The binder, an antibody Fv, covered a patch of helices, loops and short stretches of strand on a BrnT family toxin from Betaproteobacteria. Aromatic and aliphatic side chains lay there among charged ones and exposed backbone groups.

Target sequence: MHFTCDPNKSRANYFKHGIVLEFAQFLDWTKEVVWQDVRYNYNEVRMSGLVPLEGKLYAVVYVLRAESTRIISLRTANKREVKRYEKNQ

Starting Fv: VH: EVQLQESGTELVKPGASVKISCKASGYTFTRHGMHWVKQRPEQGLEWIGYIDPSDGKTKYNEKFKVKATLTADQSSSTAYMQLNSLTSEDSAVYFCKRPRIDRNDPDYWGQGTTLTVSS VL: DIELTQSPSSLSASLGGKVTITCKASQDVHFLIGWYQHKPGKGPRLLIHYADILEPGIPSRFRGSGSGRDYSFSISNLEGGDIATYYCLQGLPPLTFGGGTKLEIK

The predicted pose of the binder on its target:
């Protein structure tokens, strides 16, 4: 899977959530729990995923493109999301 | 509060094995990986490897792949590193470290375990 | 793995002076460089994260800068308490460290 992101959004994500978007490529995507985020965006399909690394769980918002995955936001999962992840195991 | 408490100073003979412990408290042990780092005064810090306590998955620096074995015991919230076939080159201070992936995580290190290998 | 080349390996400087340490990565680390101070008998102390952001309680005479593969760390108005070994560390998996810089103050 080829990952992309906007460098300016990556810096904004760091200041907001403390994580660079480029970190997404290191997550264990084979263990993802995912759903489609359906909104007023006629130009793209947004996915919301819960993806672990080294025992810690992350919440990722991304857009699927033909040959890449564009990362929009990345943060540590909250308690509700951890419970949701555990139910889907 | 988060604490990583390592086992105490070890004095061992060449050729022996030693098992260093790192007891975690103040957080959910299975939700954070545990890294091990070697420090020698003139060689600085070297990453040894990590373990994911939730499933026991490990990754090693190639240099340490034969030397070190990482394990974790969820029931005691303790990570272990076994060092085999000890030589004087293994004399060092060994740290366990919980990774800091986002800036909202504090930077947590164990206090260090001094290993001395002497003939 | 991402290699970090830290320079110089040792420094000697005067009280009140300024020193600069560099860290070059083998590939882009996207500002994920931390700078650590290490004194014997203690764990390393994080001074700077994300290349140039000071940790709480760290005086502004410690500074970081850089981007891409090339990063720098400086200490101004050197004090005796700054005698230590300093390390850069990059935060992409797997974690890797520079070789360290031993600072002495005469």
């Amino acid at each position: 899977m080829h990952f992309t992101c906007d460098p300016n959004k990556s810096r904004a994500n760091y200041f907001k959530h403390g994580i660079v978007l480029e970190f997404a490529q290191f997550l264990d995507w084979t263990k993802e729990v995912v759903w489609q985020d359906v909104r007023y965006n006629y130009n793209e399909v947004r996915m919301s995923g819960l993806v672990p690394l080294e025992g810690k769980l992350y919440a990722v918002v991304y857009v699927l493109r033909a040959e890449s995955t564009r990362i929009i936001s990345l943060r540590t999962a909250n308690k509700r999301e951890v419970k949701r992840y555990e139910k889907n195991q | 509060e988060v604490q990583l408490q390592e086992s105490g100073t070890e004095l061992v003979k060449p050729g022996a094995s030693v098992k260093i412990s790192c007891k975690a408290s103040g957080y959910t042990f299975t939700r954070h990986g545990m890294h091990w780092v070697k420090q020698r005064p003139e060689q600085g810090l070297e990453w040894i490897g990590y373990i994911d306590p939730s499933d026991g998955k490990t990754k090693y620096n190639e240099k340490f792949k034969v030397k070190a074995t990482l394990t974790a015991d969820q029931s005691s919230s303790t990570a272990y590193m076994q060092l085999n076939s000890l030589t004087s080159e293994d004399s060092a201070v060994y740290f366990c470290k919980r990774p800091r992936i986002d800036r909202n995580d504090p930077d947590y290190w164990g206090q260090g375990t001094t290993l001395t290998v002497s003939s | 793995d991402i290699e970090l080349t830290q320079s110089p390996s040792s420094l000697s400087a005067s009280l009140g002076g300024k020193v600069t340490i560099t860290c070059k990565a083998s590939q882009d680390v996207h500002f994920l460089i931390g700078w650590y101070q290490h004194k014997p008998g203690k764990g390393p102390r994080l001074l700077i994260h994300y290349a140039d952001i000071l940790e709480p309680g760290i005086p502004s005479r410690f500074r970081g800068s850089g981007s891409g593969r090339d990063y720098s760390f400086s200490i101004s108005n050197l004090e005796g308490g700054d005698i230590a070994t300093y390390y850069c560390l990059q935060g992409l998996p797997p974690l890797t460290f520079g070789g360290g810089t031993k600072l002495e103050i005469k």

All structures were computer models, and the effects on binding were predicted from them rather than measured. Residues are numbered sequentially along each chain, not by an antibody scheme.

## Design 1: heavy-chain D52E

Relative to the starting Fv, heavy-chain D52E made an equivalent predicted binder. In CDR-H2, aspartate had rested against target Glu54 and hydrogen-bonded to the backbone of Gly55. The longer glutamate kept the packing but bonded to the Glu54 backbone instead, while heavy-chain Arg31 lost its backbone bond to target Lys56. The starting Fv remained the current lead.

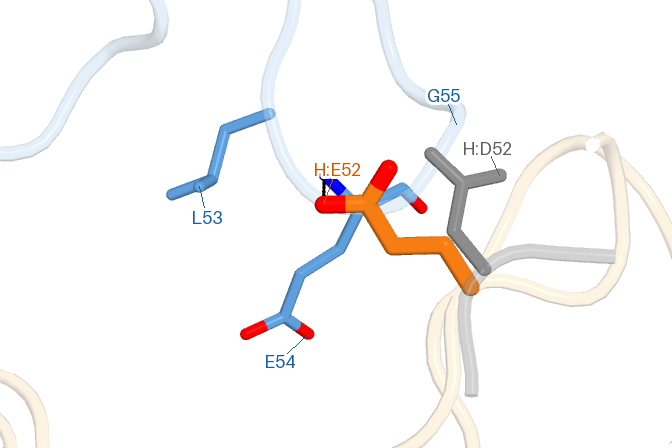
Heavy-chain D52E, with the old side chain in gray, the new one in orange, and target Leu53, Glu54 and Gly55 in blue. Here and below, any dashes link polar atoms that lie close in one sampled model; the text goes by what most predictions agree on, which may be fewer bonds.

## Design 2: light-chain Y50T/L92F

With light-chain Y50T/L92F, the Fv was predicted to bind far less strongly. Tyr50 in CDR-L2 had covered target Tyr14, Phe15 and Val20, and Leu92 in CDR-L3 had touched target Phe26. Threonine may have been too small, or phenylalanine too bulky, but no reliable pose emerged and the effects could not be separated.

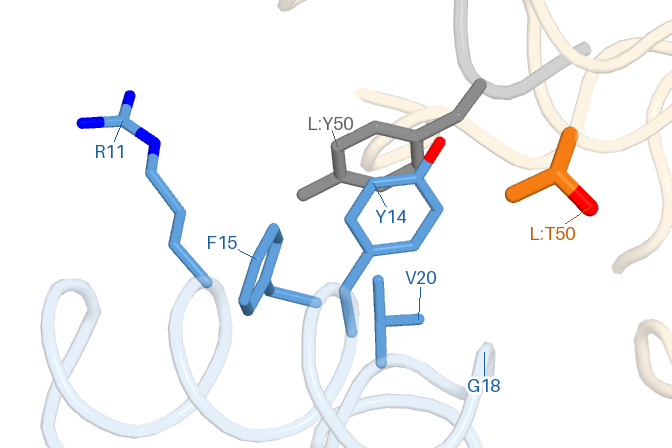
Light-chain Y50T beside target Arg11, Tyr14, Phe15 and Val20.

## Design 3: heavy-chain G33A

Engineering in heavy-chain G33A was expected to give the target a looser partner. This CDR-H1 glycine had formed a backbone-to-backbone hydrogen bond with target Glu54. An added methyl group could have hindered that close approach, although the alanine design could not be placed with confidence.

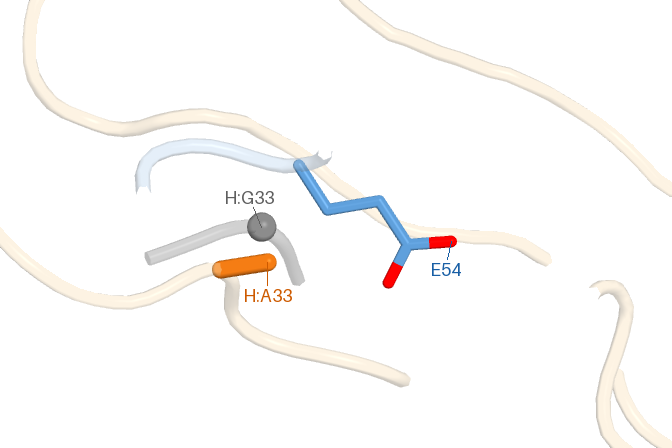
Heavy-chain G33A beside target Glu54.

## Design 4: heavy-chain P99Q/light-chain Y50R

Against the current lead, heavy-chain P99Q/light-chain Y50R made a far poorer predicted binder. Pro99 had no stable target contact but may have shaped CDR-H3. Arginine introduced a charge where light-chain Tyr50 had met the largely nonpolar target residues Tyr14, Phe15 and Val20. The pose was uncertain, and either mutation could have been responsible.

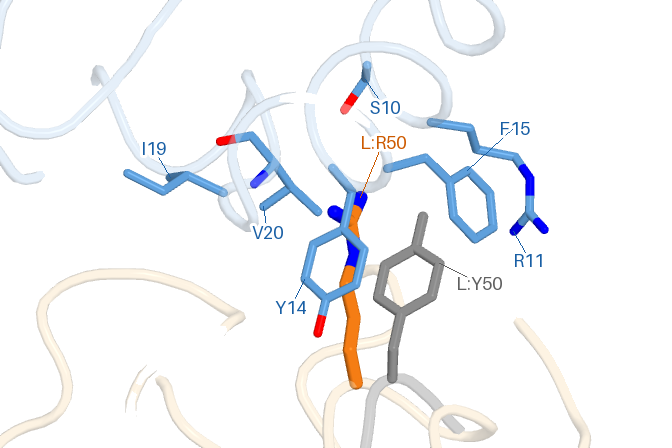
Light-chain Y50R, laid onto the earlier pose, near target Arg11, Tyr14, Phe15 and Val20.

## Design 5: light-chain Y50D

Carrying light-chain Y50D alone, the Fv was computed to bind far less strongly. No dependable pose was found, but this mutation isolated the position. Aspartate is short and costly to strip of water, so it probably could not replace an aromatic ring against target Tyr14, Phe15 and Val20.

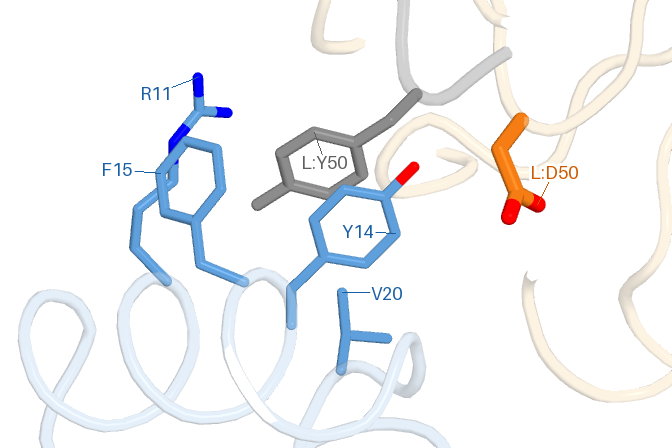
Light-chain Y50D with target Arg11, Tyr14, Phe15 and Val20.

## Design 6: light-chain P93L

With light-chain P93L, the target was predicted to find the Fv a far tighter partner, and this design became the current lead. The CDR-L3 proline had lain against target Phe23 and Phe26. Leucine packed against Gln25 and Phe26, and its backbone hydrogen-bonded to Gln25. Replacing proline frees a backbone NH and relaxes a loop, which may explain the gain.

The whole pose also shifted. Heavy-chain Arg31 lost its salt bridge to target Glu86, bonded to the Gly55 backbone, and traded its backbone-to-backbone bond with Lys56 for packing and a different hydrogen bond there. Heavy-chain Gly33 lost its bond to the backbone of target Glu54.

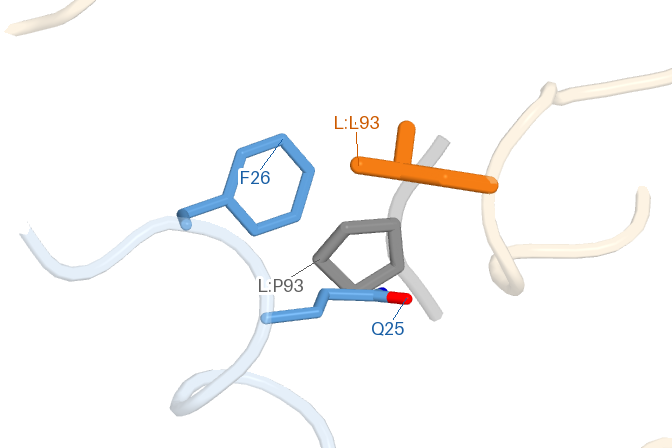
Light-chain P93L at target Gln25 and Phe26, with the old binder laid onto the new pose.

## Design 7: heavy-chain D102H/light-chain Y50L

Heavy-chain D102H/light-chain Y50L made a better predicted binder than the current lead, and both mutations were carried forward. In CDR-H3, aspartate had touched target Gly18, whereas histidine also reached Ile19 and hydrogen-bonded to the His17 backbone. Light-chain Leu50 preserved the packing against target Tyr14 and Val20 and the bond from its own backbone to Arg11, but gave up tyrosine's other Arg11 contacts.

Heavy-chain Arg103 lost its packing against target Phe15, as did light-chain Phe31 against target Arg11. Neither mutation could be credited alone, but a nonpolar side chain without a ring appeared sufficient at light-chain position 50.

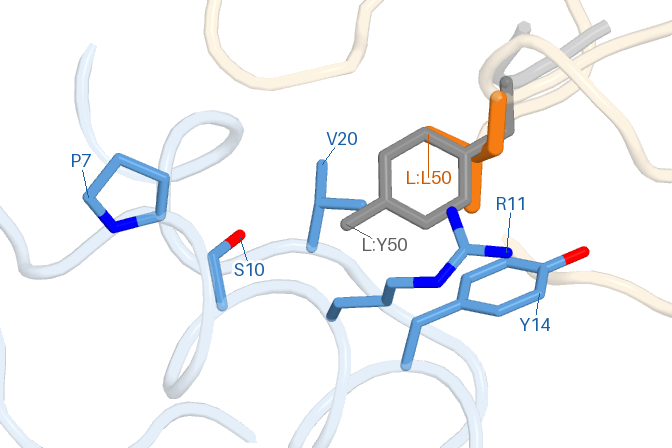
Light-chain Y50L among target Pro7, Ser10, Arg11, Tyr14 and Val20.

## Design 8: heavy-chain R103P/light-chain L50Y

After heavy-chain R103P/light-chain L50Y, the Fv was expected to bind far less strongly. Arg103 in CDR-H3 had hydrogen-bonded to the backbones of target Tyr14, Phe15 and Gly18. Proline, which has no donor, kept only the packing against Tyr14 and Gly18. Neighboring heavy-chain His102 moved its bond from target His17 to Gly18 and stopped packing there.

The restored tyrosine regained contacts with target Arg11 and had served in earlier leads, so proline was the likelier cause. The pair was dropped.

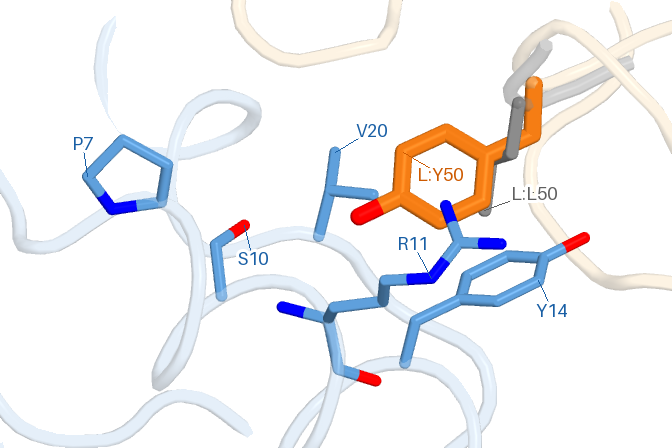
Light-chain L50Y among target Pro7, Ser10, Arg11, Tyr14 and Val20.

## Design 9: light-chain F31Y

Light-chain F31Y left the Fv an essentially unchanged partner in the predictions. The CDR-L1 phenylalanine had touched target Pro7, and tyrosine added packing against Arg11 and a hydrogen bond to Asn8. An exposed hydrogen bond may only replace one to water, which could explain the lack of benefit. Phenylalanine was kept.

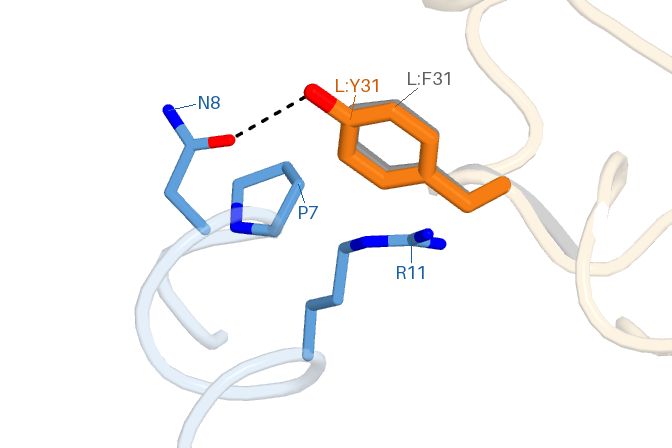
Light-chain F31Y beside target Pro7, Asn8 and Arg11.

## Design 10: heavy-chain S54R/light-chain D52S

Relative to the current lead, heavy-chain S54R/light-chain D52S made a far poorer modelled binder. Ser54 in CDR-H2 had fitted against target Glu54 and bonded to the Gly55 backbone, while arginine merely leaned on Gly55. In CDR-L2, serine reduced the salt bridge between Asp52 and target Arg11 to a hydrogen bond.

Heavy-chain Lys59 and light-chain Ile53 also lost contact with target Phe26 and Phe15, respectively. Crowding at the first site and lost charge pairing at the second could both have contributed.

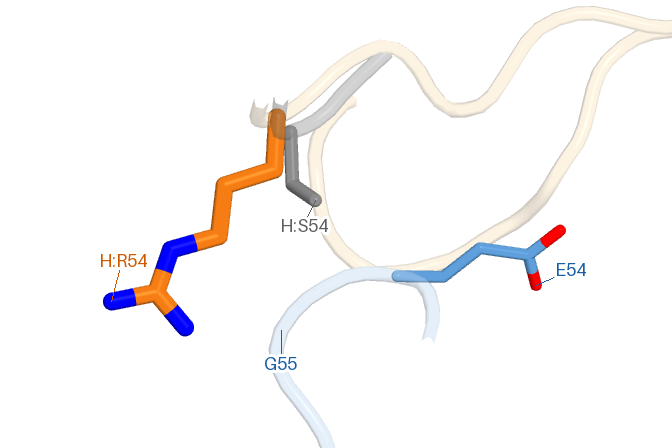
Heavy-chain S54R next to target Glu54 and Gly55.

## Design 11: light-chain H30W/H49G

With light-chain H30W/H49G, binding was predicted to be far weaker. His30 in CDR-L1 had contacted target Pro7 and Glu22, hydrogen-bonding to the latter, and framework His49 had bonded to target Tyr14. Glycine removed a bonding side chain and tryptophan may not have fitted, but without a trustworthy pose the cause remained open.

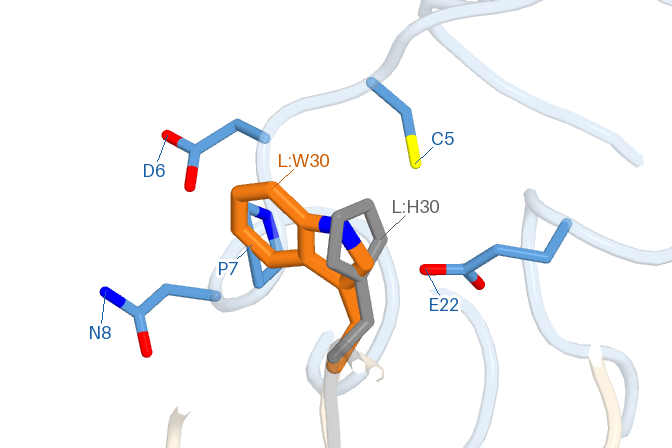
Light-chain H30W, laid onto the earlier pose, near target Cys5, Pro7, Asn8 and Glu22.

## Design 12: light-chain G91S

Once light-chain G91S was introduced, the target was expected to find the Fv much the same partner. Both glycine and serine hydrogen-bonded to target Gln25 through the CDR-L3 backbone, so the small added side chain apparently mattered little. The current lead was retained.

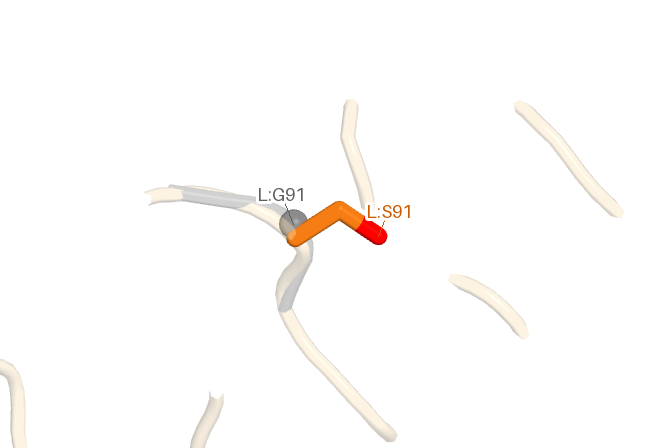
Light-chain G91S, with no target residue near enough to be drawn.

## Design 13: heavy-chain D55E

Heavy-chain D55E made a binder computed to be equivalent to the current lead, and it was not adopted. Asp55 in CDR-H2 had formed a salt bridge with target Lys31 while lying near the like-charged target Asp28. Glutamate kept the bridge and avoided that close approach, and heavy-chain Asp52 gained contact with target Leu53. Either acid seemed adequate.

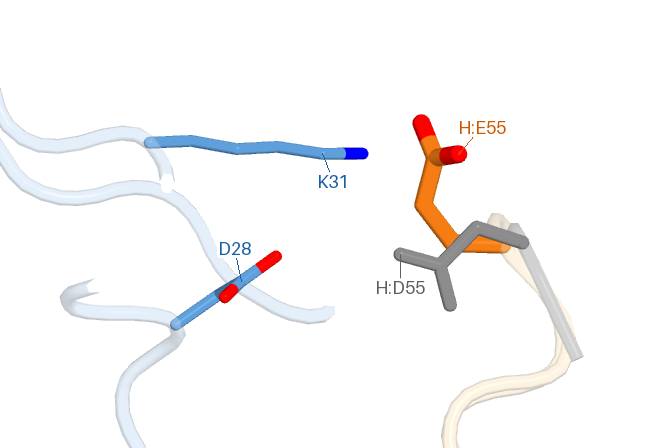
Heavy-chain D55E with target Asp28 and Lys31.

## Design 14: heavy-chain D55K

Mutated by heavy-chain D55K, the Fv was predicted to bind less strongly. Lysine lost the salt bridge to target Lys31 and found no lasting partner, not even target Asp28. Heavy-chain Asp52 again gained contact with target Leu53, so the contrast with glutamate suggested that the negative charge was what mattered.

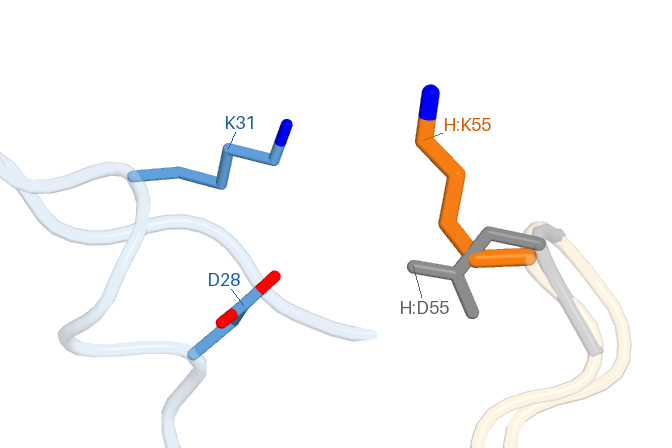
Heavy-chain D55K with target Asp28 and Lys31.

## Design 15: heavy-chain K57R/P106K

Engineering in heavy-chain K57R/P106K gave the target a tighter predicted partner, which became the current lead. Lys57 in CDR-H2 had packed against target Asp28 and formed a salt bridge with it. Arginine kept the packing but exchanged the bridge for a hydrogen bond to the backbone of target Phe26, a role suited to its guanidinium group.

Neither residue at heavy-chain position 106 held a steady target contact. An indirect effect through CDR-H3 remained possible, so the gain belonged to the pair.

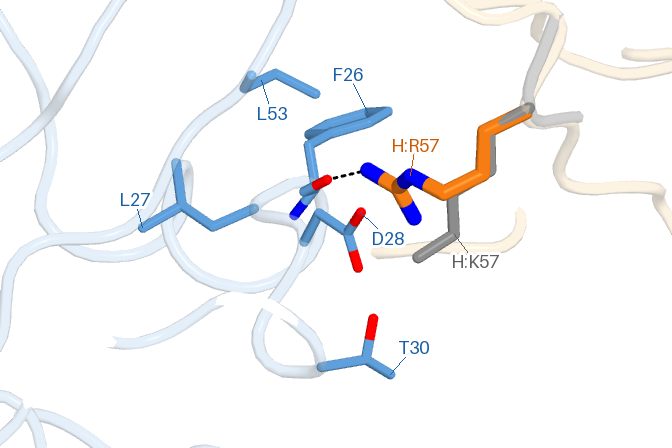
Heavy-chain K57R near target Phe26, Leu27, Asp28, Thr30 and Leu53.

## Design 16: heavy-chain R57W/light-chain I53W

Compared with the current lead, heavy-chain R57W/light-chain I53W made a far poorer predicted binder. The arginine had engaged target Phe26 and Asp28, and Ile53 in CDR-L2 had nestled against target Tyr14 and Phe15. A rigid indole may have been too large at either site, though the models offered no credible pose to confirm this.

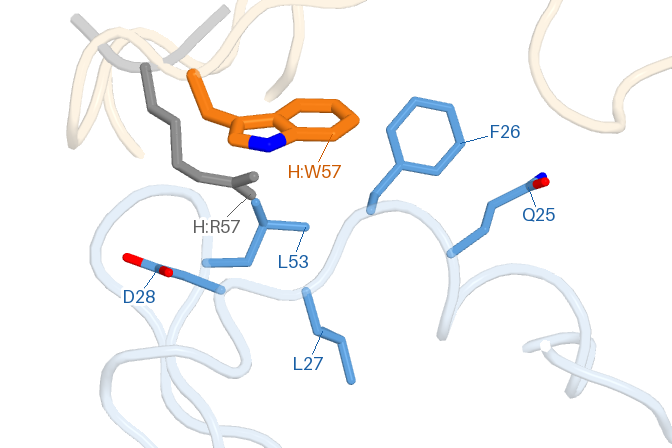
Heavy-chain R57W, laid onto the earlier pose, near target Gln25, Phe26 and Asp28.

## Design 17: heavy-chain H102I/light-chain L32D

With heavy-chain H102I/light-chain L32D, the Fv was expected to bind far less strongly. Heavy-chain His102 had touched target Ile19 in the current lead, and isoleucine touched Gly18 as well. Leu32 in CDR-L1 had covered target Val20 and Glu22, whereas aspartate made no persistent contact.

Elsewhere, heavy-chain Arg57 gained a salt bridge with target Asp28, and heavy-chain Lys59 left target Phe26. Placing an acid beside a nonpolar residue and another acid was the more plausible fault, although it was not tested alone.

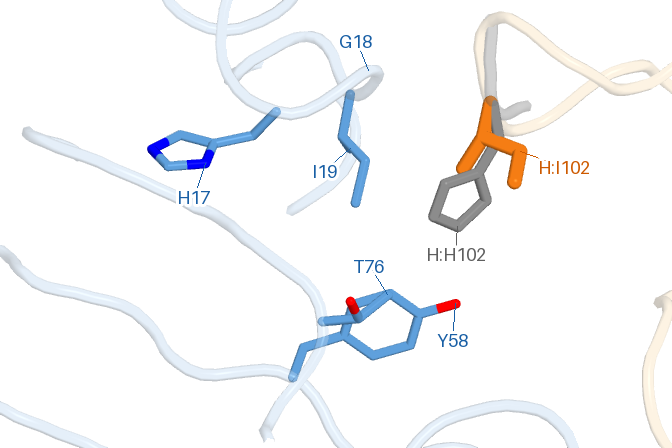
Heavy-chain H102I near target His17, Gly18, Ile19, Tyr58 and Thr76.

## What the predictions favored

Design 15 was the best overall and was predicted to bind far better than the starting Fv, with a confidently modelled interface. It carried heavy-chain K57R/D102H/P106K and light-chain Y50L/P93L.

Final Fv: VH: EVQLQESGTELVKPGASVKISCKASGYTFTRHGMHWVKQRPEQGLEWIGYIDPSDGRTKYNEKFKVKATLTADQSSSTAYMQLNSLTSEDSAVYFCKRPRIHRNDKDYWGQGTTLTVSS VL: DIELTQSPSSLSASLGGKVTITCKASQDVHFLIGWYQHKPGKGPRLLIHLADILEPGIPSRFRGSGSGRDYSFSISNLEGGDIATYYCLQGLLPLTFGGGTKLEIK

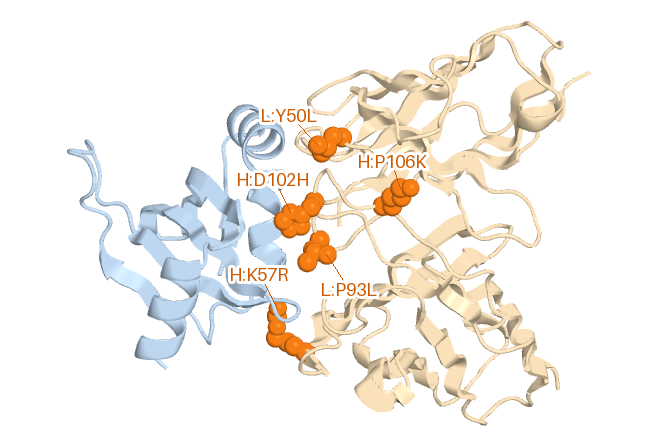
The whole final complex, with the target in pale blue, the binder in pale orange, and side chains that differ from the start as orange spheres.

The predictions favored nonpolar light-chain residues over the target's helices: Leu93 on Gln25 and Phe26, Leu50 and Ile53 around Tyr14, and Leu32 on Val20. Of these, Leu93 had the clearest support, having brought a large predicted gain by itself.

Around this packing, the favored design hydrogen-bonded to the target's backbone, using heavy-chain Arg103 at Tyr14, Phe15 and Gly18, heavy-chain Arg57 at Phe26, and the small heavy-chain Ser54 at Gly55. Acids at heavy-chain position 55 and light-chain position 52 met target Lys31 and Arg11. Light-chain His30 and His49 bonded to target Glu22 and Tyr14, and heavy-chain His102 covered target Ile19. Many of these preferences were inferred from paired mutations.

Single mutations argued against aspartate at light-chain position 50, charge reversal at heavy-chain position 55, and even a methyl group on heavy-chain Gly33. Less directly, the predictions disfavored charges on the nonpolar patch, bulky replacements for residues already in contact, and proline in place of a hydrogen-bond donor.